# Minibinder substitutions against a Spo0A C-terminal domain protein

The target is a sporulation initiation factor Spo0A C-terminal domain-containing protein from Clostridia.

Target sequence: MNIVDRIYDALKTLGIRRTYKGYYYVADAVYLVMSDASMLLYISKDLYPKVARMHDTSINCVERNIRTIVSSCWQSEYVKNLELMAGIPLYRKPTSGEFIDILSSYLLVKRA

Starting binder sequence: MTEKELARPALIPILANYIDAKIVAKENPKLSKKYLKKAISVYEKYKGEINPNSVTAEIMRSTVKKAKKLLKSL

Computed backbone of the complex, before any changes:
């Protein structure tokens, strides 16, 4: 299964639907981090500005809508799947950067 | 279709092929090379249709640069 299908399957597994405004913001952030992991060190200065430019929107809009998705996942039955992707229990709601890191790291590992 | 609408259909295949190449690079260098050549080919096909100053074009160029570097190392 190619990475495009795997990204969309992962979002579905976390209960993230295309009707969320942040759906494509998260997807694009994951694509960018998977291509260049150094962007996780520069979320506010590099990653979010790029996603915002790709979608003709503000950095604040990107940040807010990704945060909404993280909160929705945290409060849902799908949080158990996020913990499985992380490989560790989550004792608090992850930051948006931690969420993107969990997802991108999970997807970079080859699956049998 | 607008330039913006065309840029995204080119960007995602470039990123996806580069990422797939990275994932298999150690275990299947032949397949990795195939993905890298595809990413470069997609870029060459669409680069003249994309605003070169757009963020999409920036990301494409950066990704292709990395793809060419990885291809040489394989």
């Amino acid at each position: 299964m190619n990475i495009v299908d795997r990204i969309y399957d992962a979002l579905k597994t976390l209960g993230i639907r295309r009707t969320y405004k942040g759906y494509y913001y998260v997807a694009d952030a994951v694509y960018l981090v998977m291509s260049d992991a150094s962007m996780l060190l520069y979320i506010s200065k590099d990653l979010y500005p790029k996603v915002a430019r790709m979608h003709d929107t503000s950095i604040n809009c990107v940040e807010r809508n990704i945060r909404t998705i993280v909160s929705s996942c945290w409060q849902s039955e799908y949080v158990k799947n996020l913990e499985l992707m992380a490989g560790i229990p989550l004792y608090r709601k992850p930051t948006s950067g931690e969420f993107i890191d969990i997802l991108s790291s999970y997807l970079l590992v080859k699956r049998a | 279709m607008t330039e913006k609408e065309l840029a995204r259909p080119a960007l995602i295949p470039i990123l996806a092929n580069y990422i797939d190449a990275k994932i298999v690079a150690k275990e299947n260098p032949k397949l990795s090379k195939k993905y890298l050549k595809k990413a470069i080919s997609v870029y060459e096909k669409y680069k003249g249709e994309i605003n070169p100053n757009s963020v999409t074009a920036e990301i494409m160029r950066s990704t292709v640069k990395k793809a060419k570097k990885l291809l040489k190392s394989l």

Every structure and binding outcome here is computed, not measured.

## Thr56 to Phe

Thr56, in the binder's fourth helix, makes no lasting target contact. After its substitution by Phe, the predicted affinity is higher, and this becomes the best design so far. The ring rests against target Met54, probably supplying nonpolar contact that the short Thr cannot. Elsewhere, binder Ile12 gains a backbone hydrogen bond to target Tyr31, while binder Asp20 leaves target Ile3.

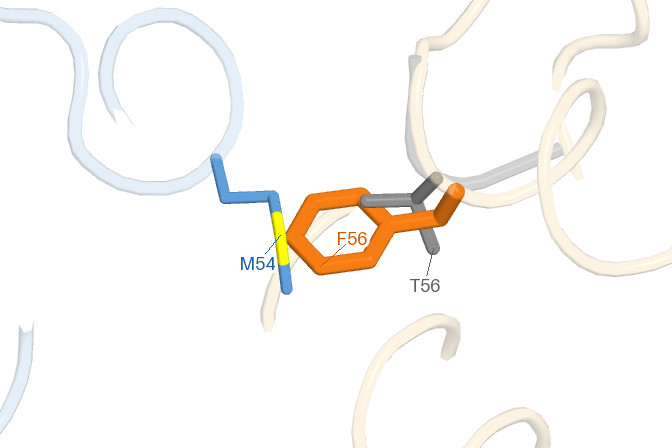
Thr56 to Phe beside target Met54, with the old side chain gray, the new one orange and target residues blue. In every panel, a dashed line is a polar contact in that particular model; the text counts only contacts that most of the models share.

## Leu11 to Gly and Phe56 to Thr

Binder Leu11, in the second helix, grazes target Met54, which Phe56 also contacts. The variant is predicted to engage the target far less strongly than the best design so far. No reliable bound arrangement emerges. Both substitutions strip nonpolar surface from around Met54, and Gly may also loosen the helix.

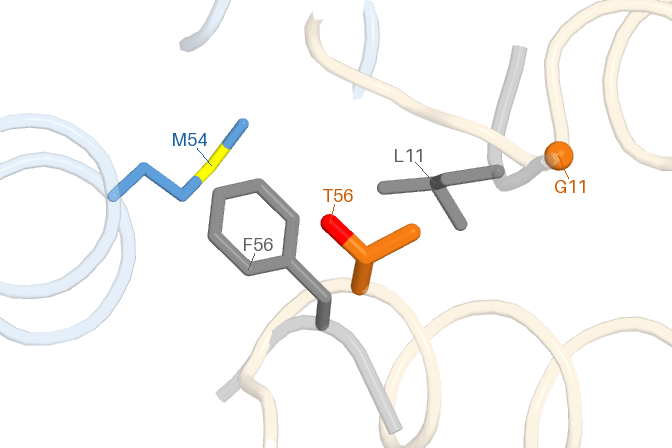
Leu11 to Gly and Phe56 to Thr, with target Met54.

## Ala16 to Gly and Lys22 to Ala

In the second helix, Ala16 lightly touches target Ile3 and Tyr31, while Lys22 hydrogen-bonds to the backbone of target Met34 and Ser35. This variant is one to drop, with much worse predicted binding. The binder shifts position, Gly16 keeps the faint contacts, and Ala22 holds nothing. The lost hydrogen bonds, a more flexible helix, or both could be responsible.

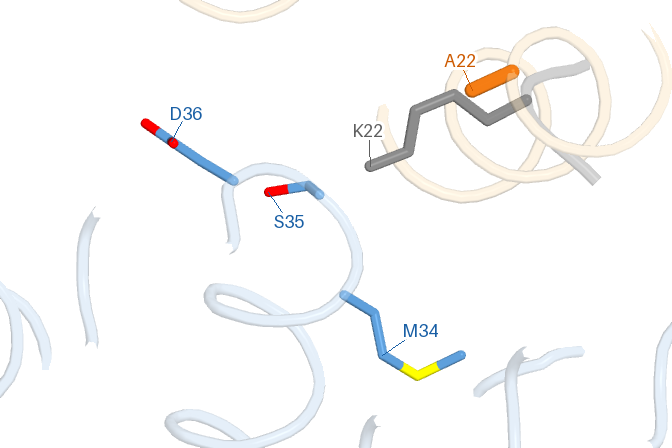
Lys22 to Ala near target Met34, Ser35 and Asp36.

## Ile19 to Asn and Phe56 to Gln

Binder Ile19, in the second helix, nestles among target Ile3, Tyr31, Met34 and Ser35, and Phe56 covers target Met54. With both substitutions, the binder likely ranks far below the best design so far. Its placement becomes uncertain. Polar amides plausibly suit these largely greasy patches poorly, since burying them costs hydrogen bonds to water.

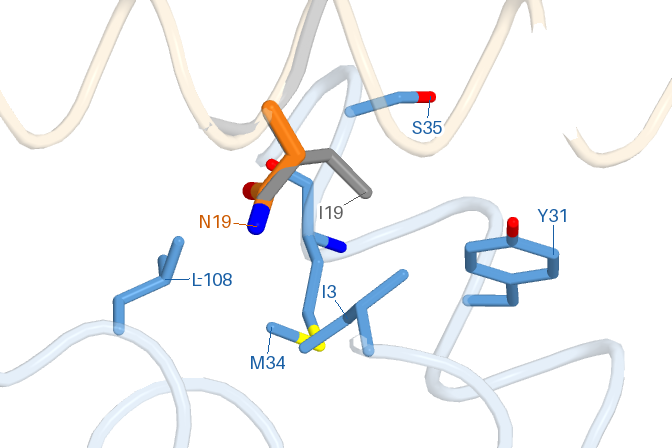
Ile19 to Asn, overlaid on the earlier pose, with target Ile3, Tyr31, Met34 and Ser35.

## Phe56 to Trp and Glu58 to Gln

Phe56 lies against target Met54, and nearby binder Glu58 forms a salt bridge with target Arg53. These substitutions leave a weaker binder in the prediction. Trp56 still reaches Met54, but neutral Gln58 loses the bridge and only brushes target Lys50. The missing charge may matter, though the bulkier ring could contribute too.

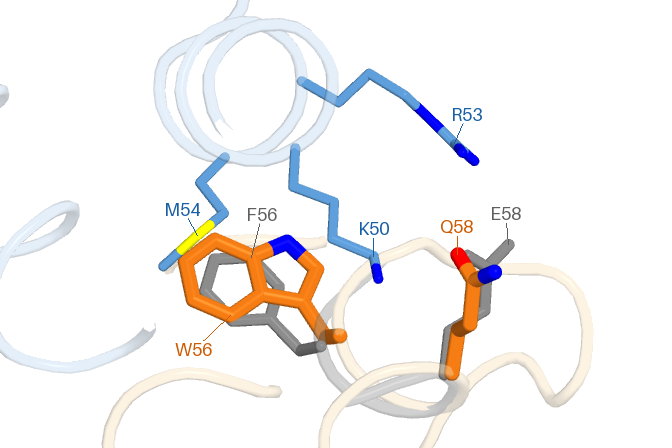
Phe56 to Trp and Glu58 to Gln, with target Lys50, Arg53 and Met54.

## Asp20 to Glu and Lys22 to Ile

Binder Asp20, in the second helix, has no persistent partner, while Lys22 bonds to the backbone of target Met34 and Ser35. The variant shows better predicted binding, so both substitutions carry forward. Glu20 contacts target Ile3 and hydrogen-bonds to its backbone, whereas Ile22 only skims Met34 and binder Ile12 loses its hydrogen bond.

Glu's extra carbon may let it reach an exposed backbone NH at the start of the target helix, although the pairing prevents assigning credit. The Lys22 hydrogen bonds appear dispensable in this combination.

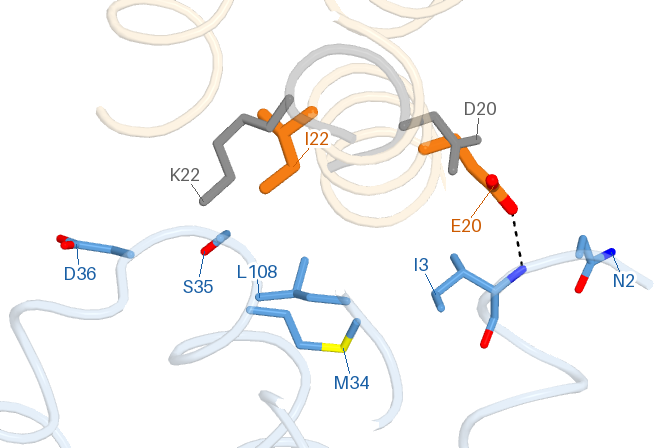
Lys22 to Ile and Asp20 to Glu, with target Asn2, Ile3, Met34 and Ser35.

## Ile23 to Trp and Asn53 to Gly

Ile23, in the second helix, leans on target Leu108, and the binder's loop residue Asn53 grazes target Arg53. After these substitutions, the predicted affinity is much lower. Trp23 reaches target Ile3, Arg6, Leu108 and Arg111 and bonds to the Leu108 backbone, while Gly53 still grazes Arg53.

However, binder Glu20 loses its hydrogen bond, and binder Ile12 trades packing against target Tyr31 for a backbone bond. The large ring may displace its neighbors, or Gly may slacken the loop.

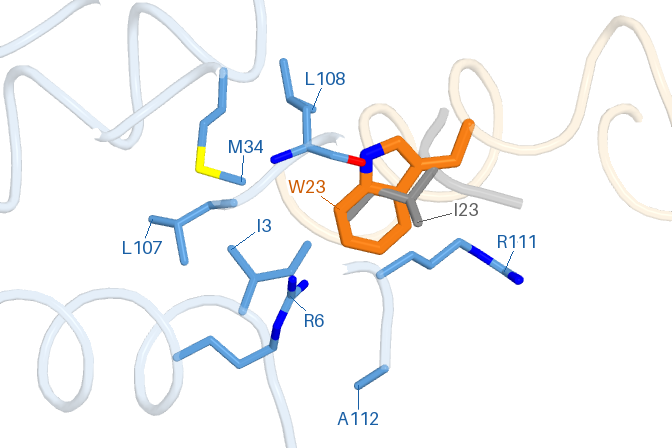
Ile23 to Trp beside target Ile3, Arg6, Leu108 and Arg111.

## Arg8 to Lys and Ile19 to Ser

Binder Arg8, in a loop, forms a salt bridge with target Asp28, and Ile19 fills the patch around target Tyr31 and Met34. This variant is expected to engage the target far more weakly than the best design so far. It finds no convincing binding position. Lys preserves the charge, so I suspect the small, polar Ser more, but neither is tested alone.

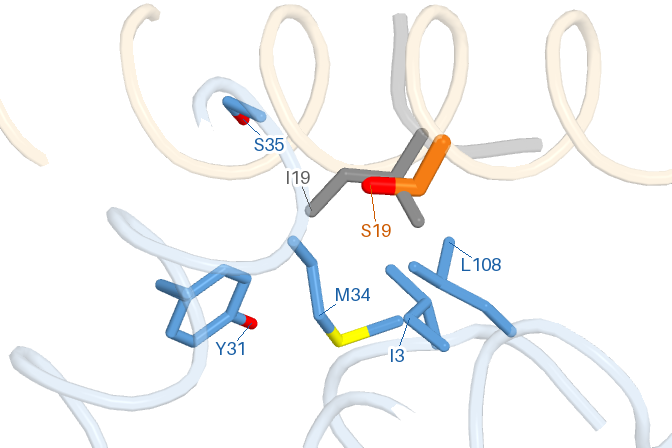
Ile19 to Ser among target Ile3, Tyr31, Met34 and Ser35.

## Glu20 to Val and Ile22 to Leu

Glu20 holds the backbone of target Ile3, while Ile22 just reaches target Met34. This pair is a drop, predicted to bind far worse. The binder moves, neither new residue keeps a stable contact, and binder Lys66 loses its hydrogen bond to the target Ser35 backbone. Val has no side-chain hydrogen-bond acceptor, which may remove an anchor.

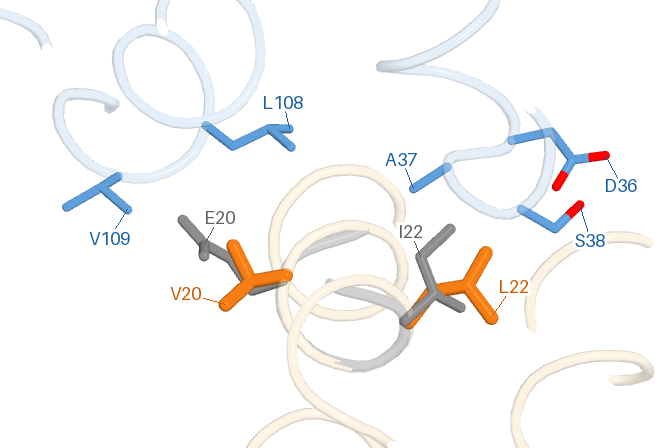
Glu20 to Val and Ile22 to Leu, with the old binder overlaid on the new pose, near target Asp36, Ser38 and Leu108.

## Ile23 to Val and Phe56 to Leu

Binder Ile23 contacts target Leu108, and Phe56 contacts target Met54. With both shortened, the binder likely falls far below the best design so far. Leu56 keeps Met54, but Val23 touches target Arg111 instead of Leu108. Binder Glu20 loses its hydrogen bond, Ile12 its packing, and Lys4 its salt bridge to target Asp56. The smaller Val may reseat the second helix, though either substitution could be involved.

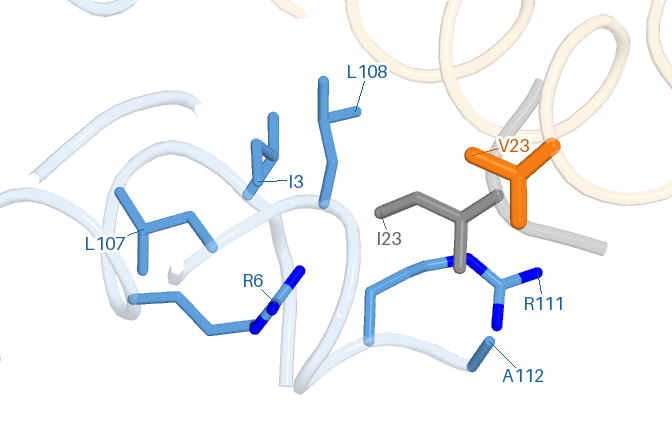
Ile23 to Val near target Ile3, Leu108 and Arg111.

## Glu20 to Ile and Val55 to Pro

Glu20 bonds to target Ile3, and Val55, early in the binder's fourth helix, sits against target Lys50, Arg53 and Met54. The substitutions leave a much weaker predicted binder. The complex cannot be modelled with confidence. Ile cannot reproduce Glu's hydrogen bond, and Pro constrains the backbone, so both contact regions may suffer.

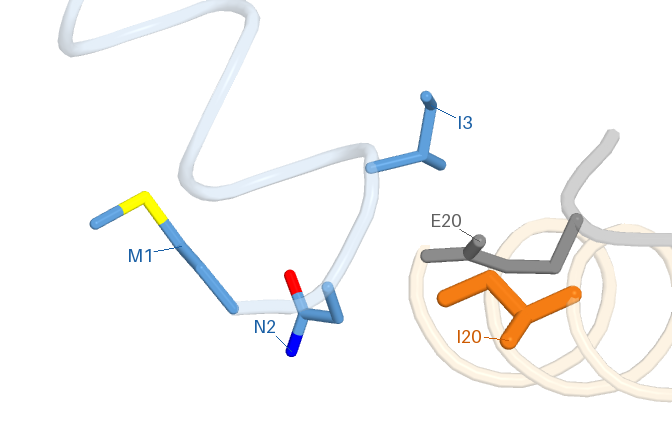
Glu20 to Ile beside target Met1, Asn2 and Ile3.

## Val55 to Ile

Binder Val55 touches target Lys50, Arg53 and Met54. The Ile variant shows essentially unchanged predicted binding and is not carried forward. Ile55 meets the same residues, while binder Ile59 loses contact with Lys50. There seems to be room for an extra carbon, but no net benefit.

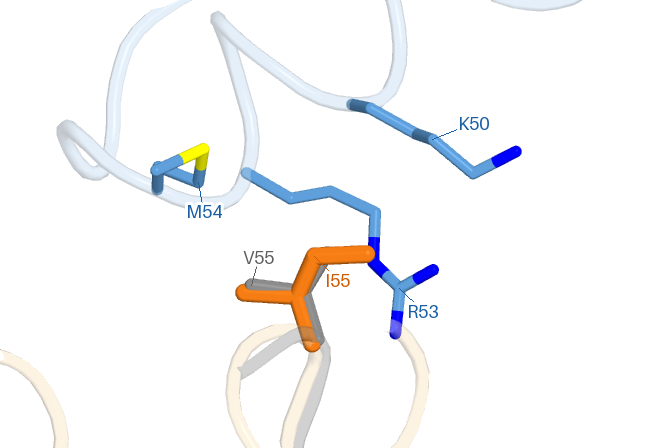
Val55 to Ile against target Lys50, Arg53 and Met54.

## Glu20 to Asp and Ile23 to Leu

Glu20 grips the target Ile3 backbone, and Ile23 rests on target Leu108. After these conservative substitutions, the computed affinity is much lower. Asp20 pairs with target Arg111 instead, and Leu23 touches both Leu108 and Arg111. Binder Ile12 again swaps packing against target Tyr31 for a backbone bond. Length and branching seem to matter here, and the new salt bridge does not compensate.

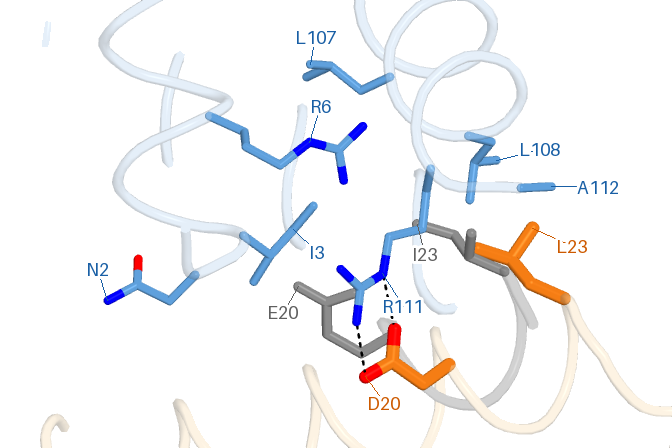
Ile23 to Leu and Glu20 to Asp, with target Ile3, Leu108 and Arg111.

## Ile19 to Asn and Glu20 to Leu

Binder Ile19 sits among target Ile3, Tyr31, Met34 and Ser35, with Glu20 bonded to Ile3 next door. The variant is predicted to engage the target far less strongly than the best design so far. No dependable docking results. The pair reverses the local chemistry, probably burying a polar group while removing a useful hydrogen-bond acceptor.

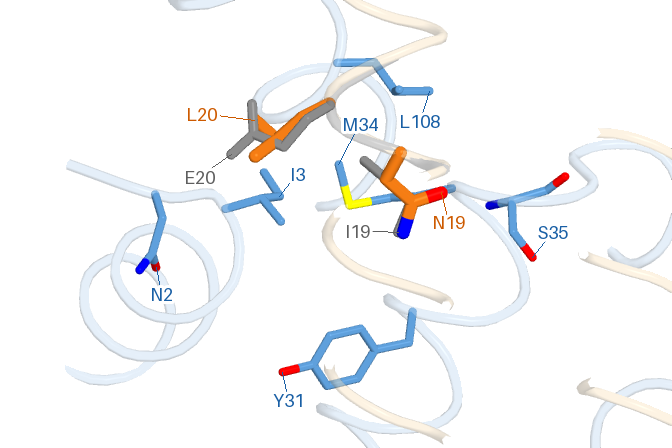
Ile19 to Asn and Glu20 to Leu, overlaid on the earlier pose, with target Ile3, Tyr31 and Met34.

## Tyr18 to Arg and Ile59 to Gln

Tyr18, in the second helix, lies against target Ser35, and Ile59, in the fourth, contacts target Leu32, Lys50 and Met54. The prediction is no gain, no loss, so the best design so far stays. Arg18 hydrogen-bonds to Ser35 through both its side chain and backbone. Gln59 keeps all three neighbors and bonds to Lys50. These gains may be offset as binder Val55 leaves Lys50 and binder Lys66 loses its Ser35 bond.

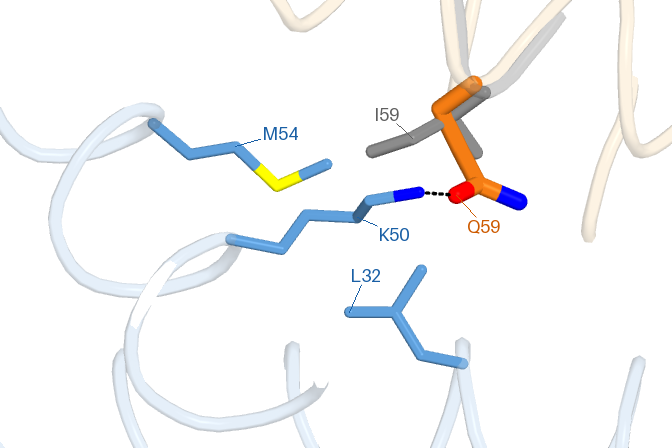
Ile59 to Gln among target Leu32, Lys50 and Met54.

## Glu20 to Arg

Binder Glu20 both touches target Ile3 and bonds to its backbone. With Arg there, the binder likely ranks below the best design so far. Arg20 merely brushes target Met1, Asn2 and Ile3. Binder Ile12 and Ala16 gain backbone bonds to target Tyr31, but Ile12 loses its packing there. This lone substitution supports the idea that the start of the target helix prefers an acceptor long enough to reach it.

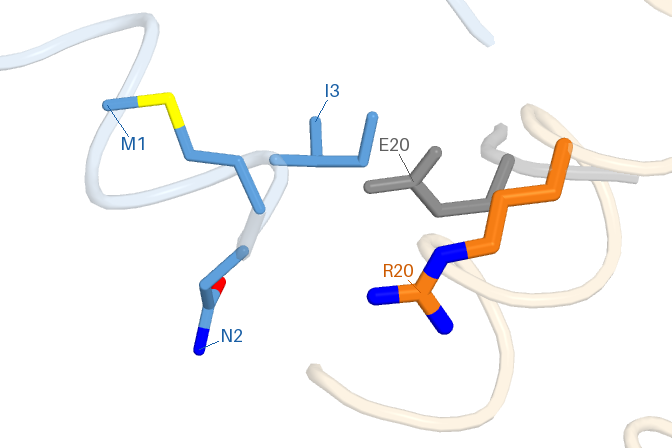
Glu20 to Arg beside target Met1, Asn2 and Ile3.

## Leu15 to Met

Leu15, in the binder's second helix, presses against target Tyr31. Substituting Met leaves the binder weaker by prediction. Met15 keeps Tyr31 and adds target Leu32, yet binder Ile12 loses its Tyr31 packing and Glu20 its hydrogen bond. The longer, flexible chain may nudge the helix out of its preferred seat.

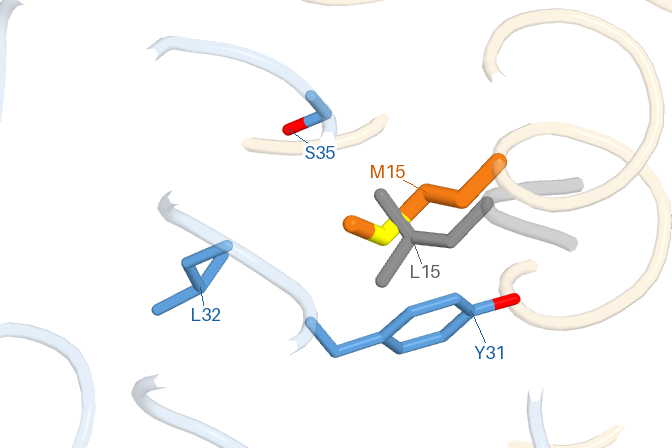
Leu15 to Met with target Tyr31, Leu32 and Ser35.

## Phe56 to Leu and Ile59 to Val

Binder Phe56 touches target Met54, and Ile59 touches target Leu32, Lys50 and Met54. The variant shows better predicted binding, and both substitutions are kept. Leu56 now spans Lys50, Arg53 and Met54, while Val59 retains only Lys50. Binder Glu3 replaces Glu58 as the salt-bridge partner of target Arg53, and binder Lys4 gains Met54 but loses its bridge to target Asp56.

The smaller pair may let the first and fourth helices settle differently. Leu56 fared badly alongside Val23, so its value seems to depend on the accompanying substitution.

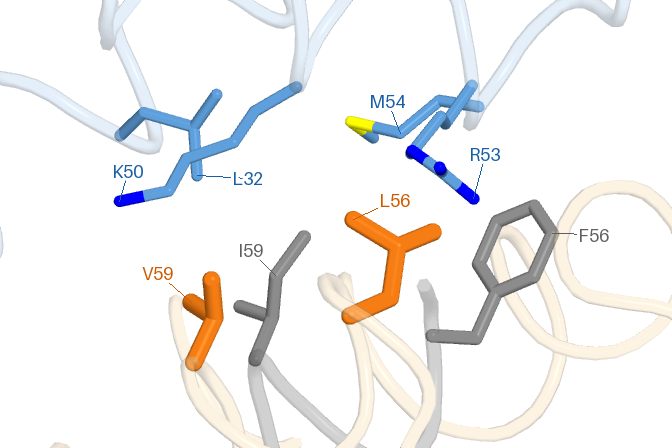
Ile59 to Val and Phe56 to Leu, with target Leu32, Lys50, Arg53 and Met54.

## What the target wants from a binder

That last design is the best overall, with a confidently modelled interface and far better predicted binding than the start. It carries Asp20 to Glu, Lys22 to Ile, Thr56 to Leu and Ile59 to Val.

Final binder sequence: MTEKELARPALIPILANYIEAIIVAKENPKLSKKYLKKAISVYEKYKGEINPNSVLAEVMRSTVKKAKKLLKSL

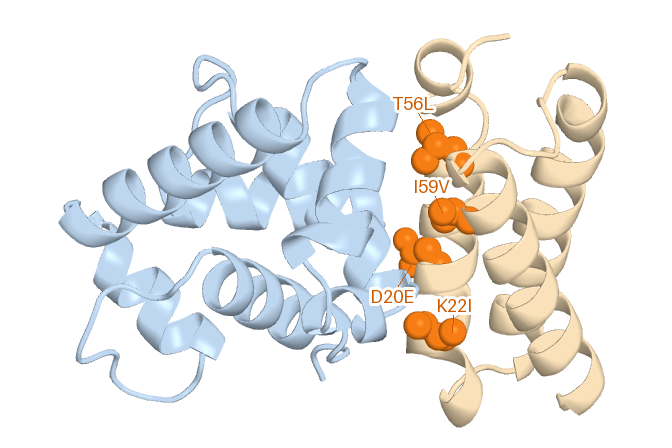
The final complex, with the target pale blue, the binder pale orange and side chains that differ from the start as orange spheres.

The predictions favor a nonpolar face on the binder's second helix: Ile12 and Leu15 against target Tyr31, Ile19 between target Ile3 and Met34, and Ile23 against target Leu108. Binder position 20 favors Glu, which reaches the target Ile3 backbone.

Around target Lys50, Arg53 and Met54, they favor hydrophobic side chains at binder positions 55 and 56, with Leu56 and Val59 the best pairing tried. Binder positions 18 and 59 accept polar residues when changed together. Salt bridges from binder Arg8, Glu3 and Glu27 to target Asp28, Arg53 and Lys110, respectively, complete the interface.

The predictions argue against Met at binder position 15 and Arg at 20. Polar residues at 19, other replacements for Glu20 or Ile23, and Gly or Pro in the helices also look unfavorable, though that evidence comes from paired substitutions. Extra contacts are not worth pursuing when they cost the Tyr31 packing or the Ile3 hydrogen bond.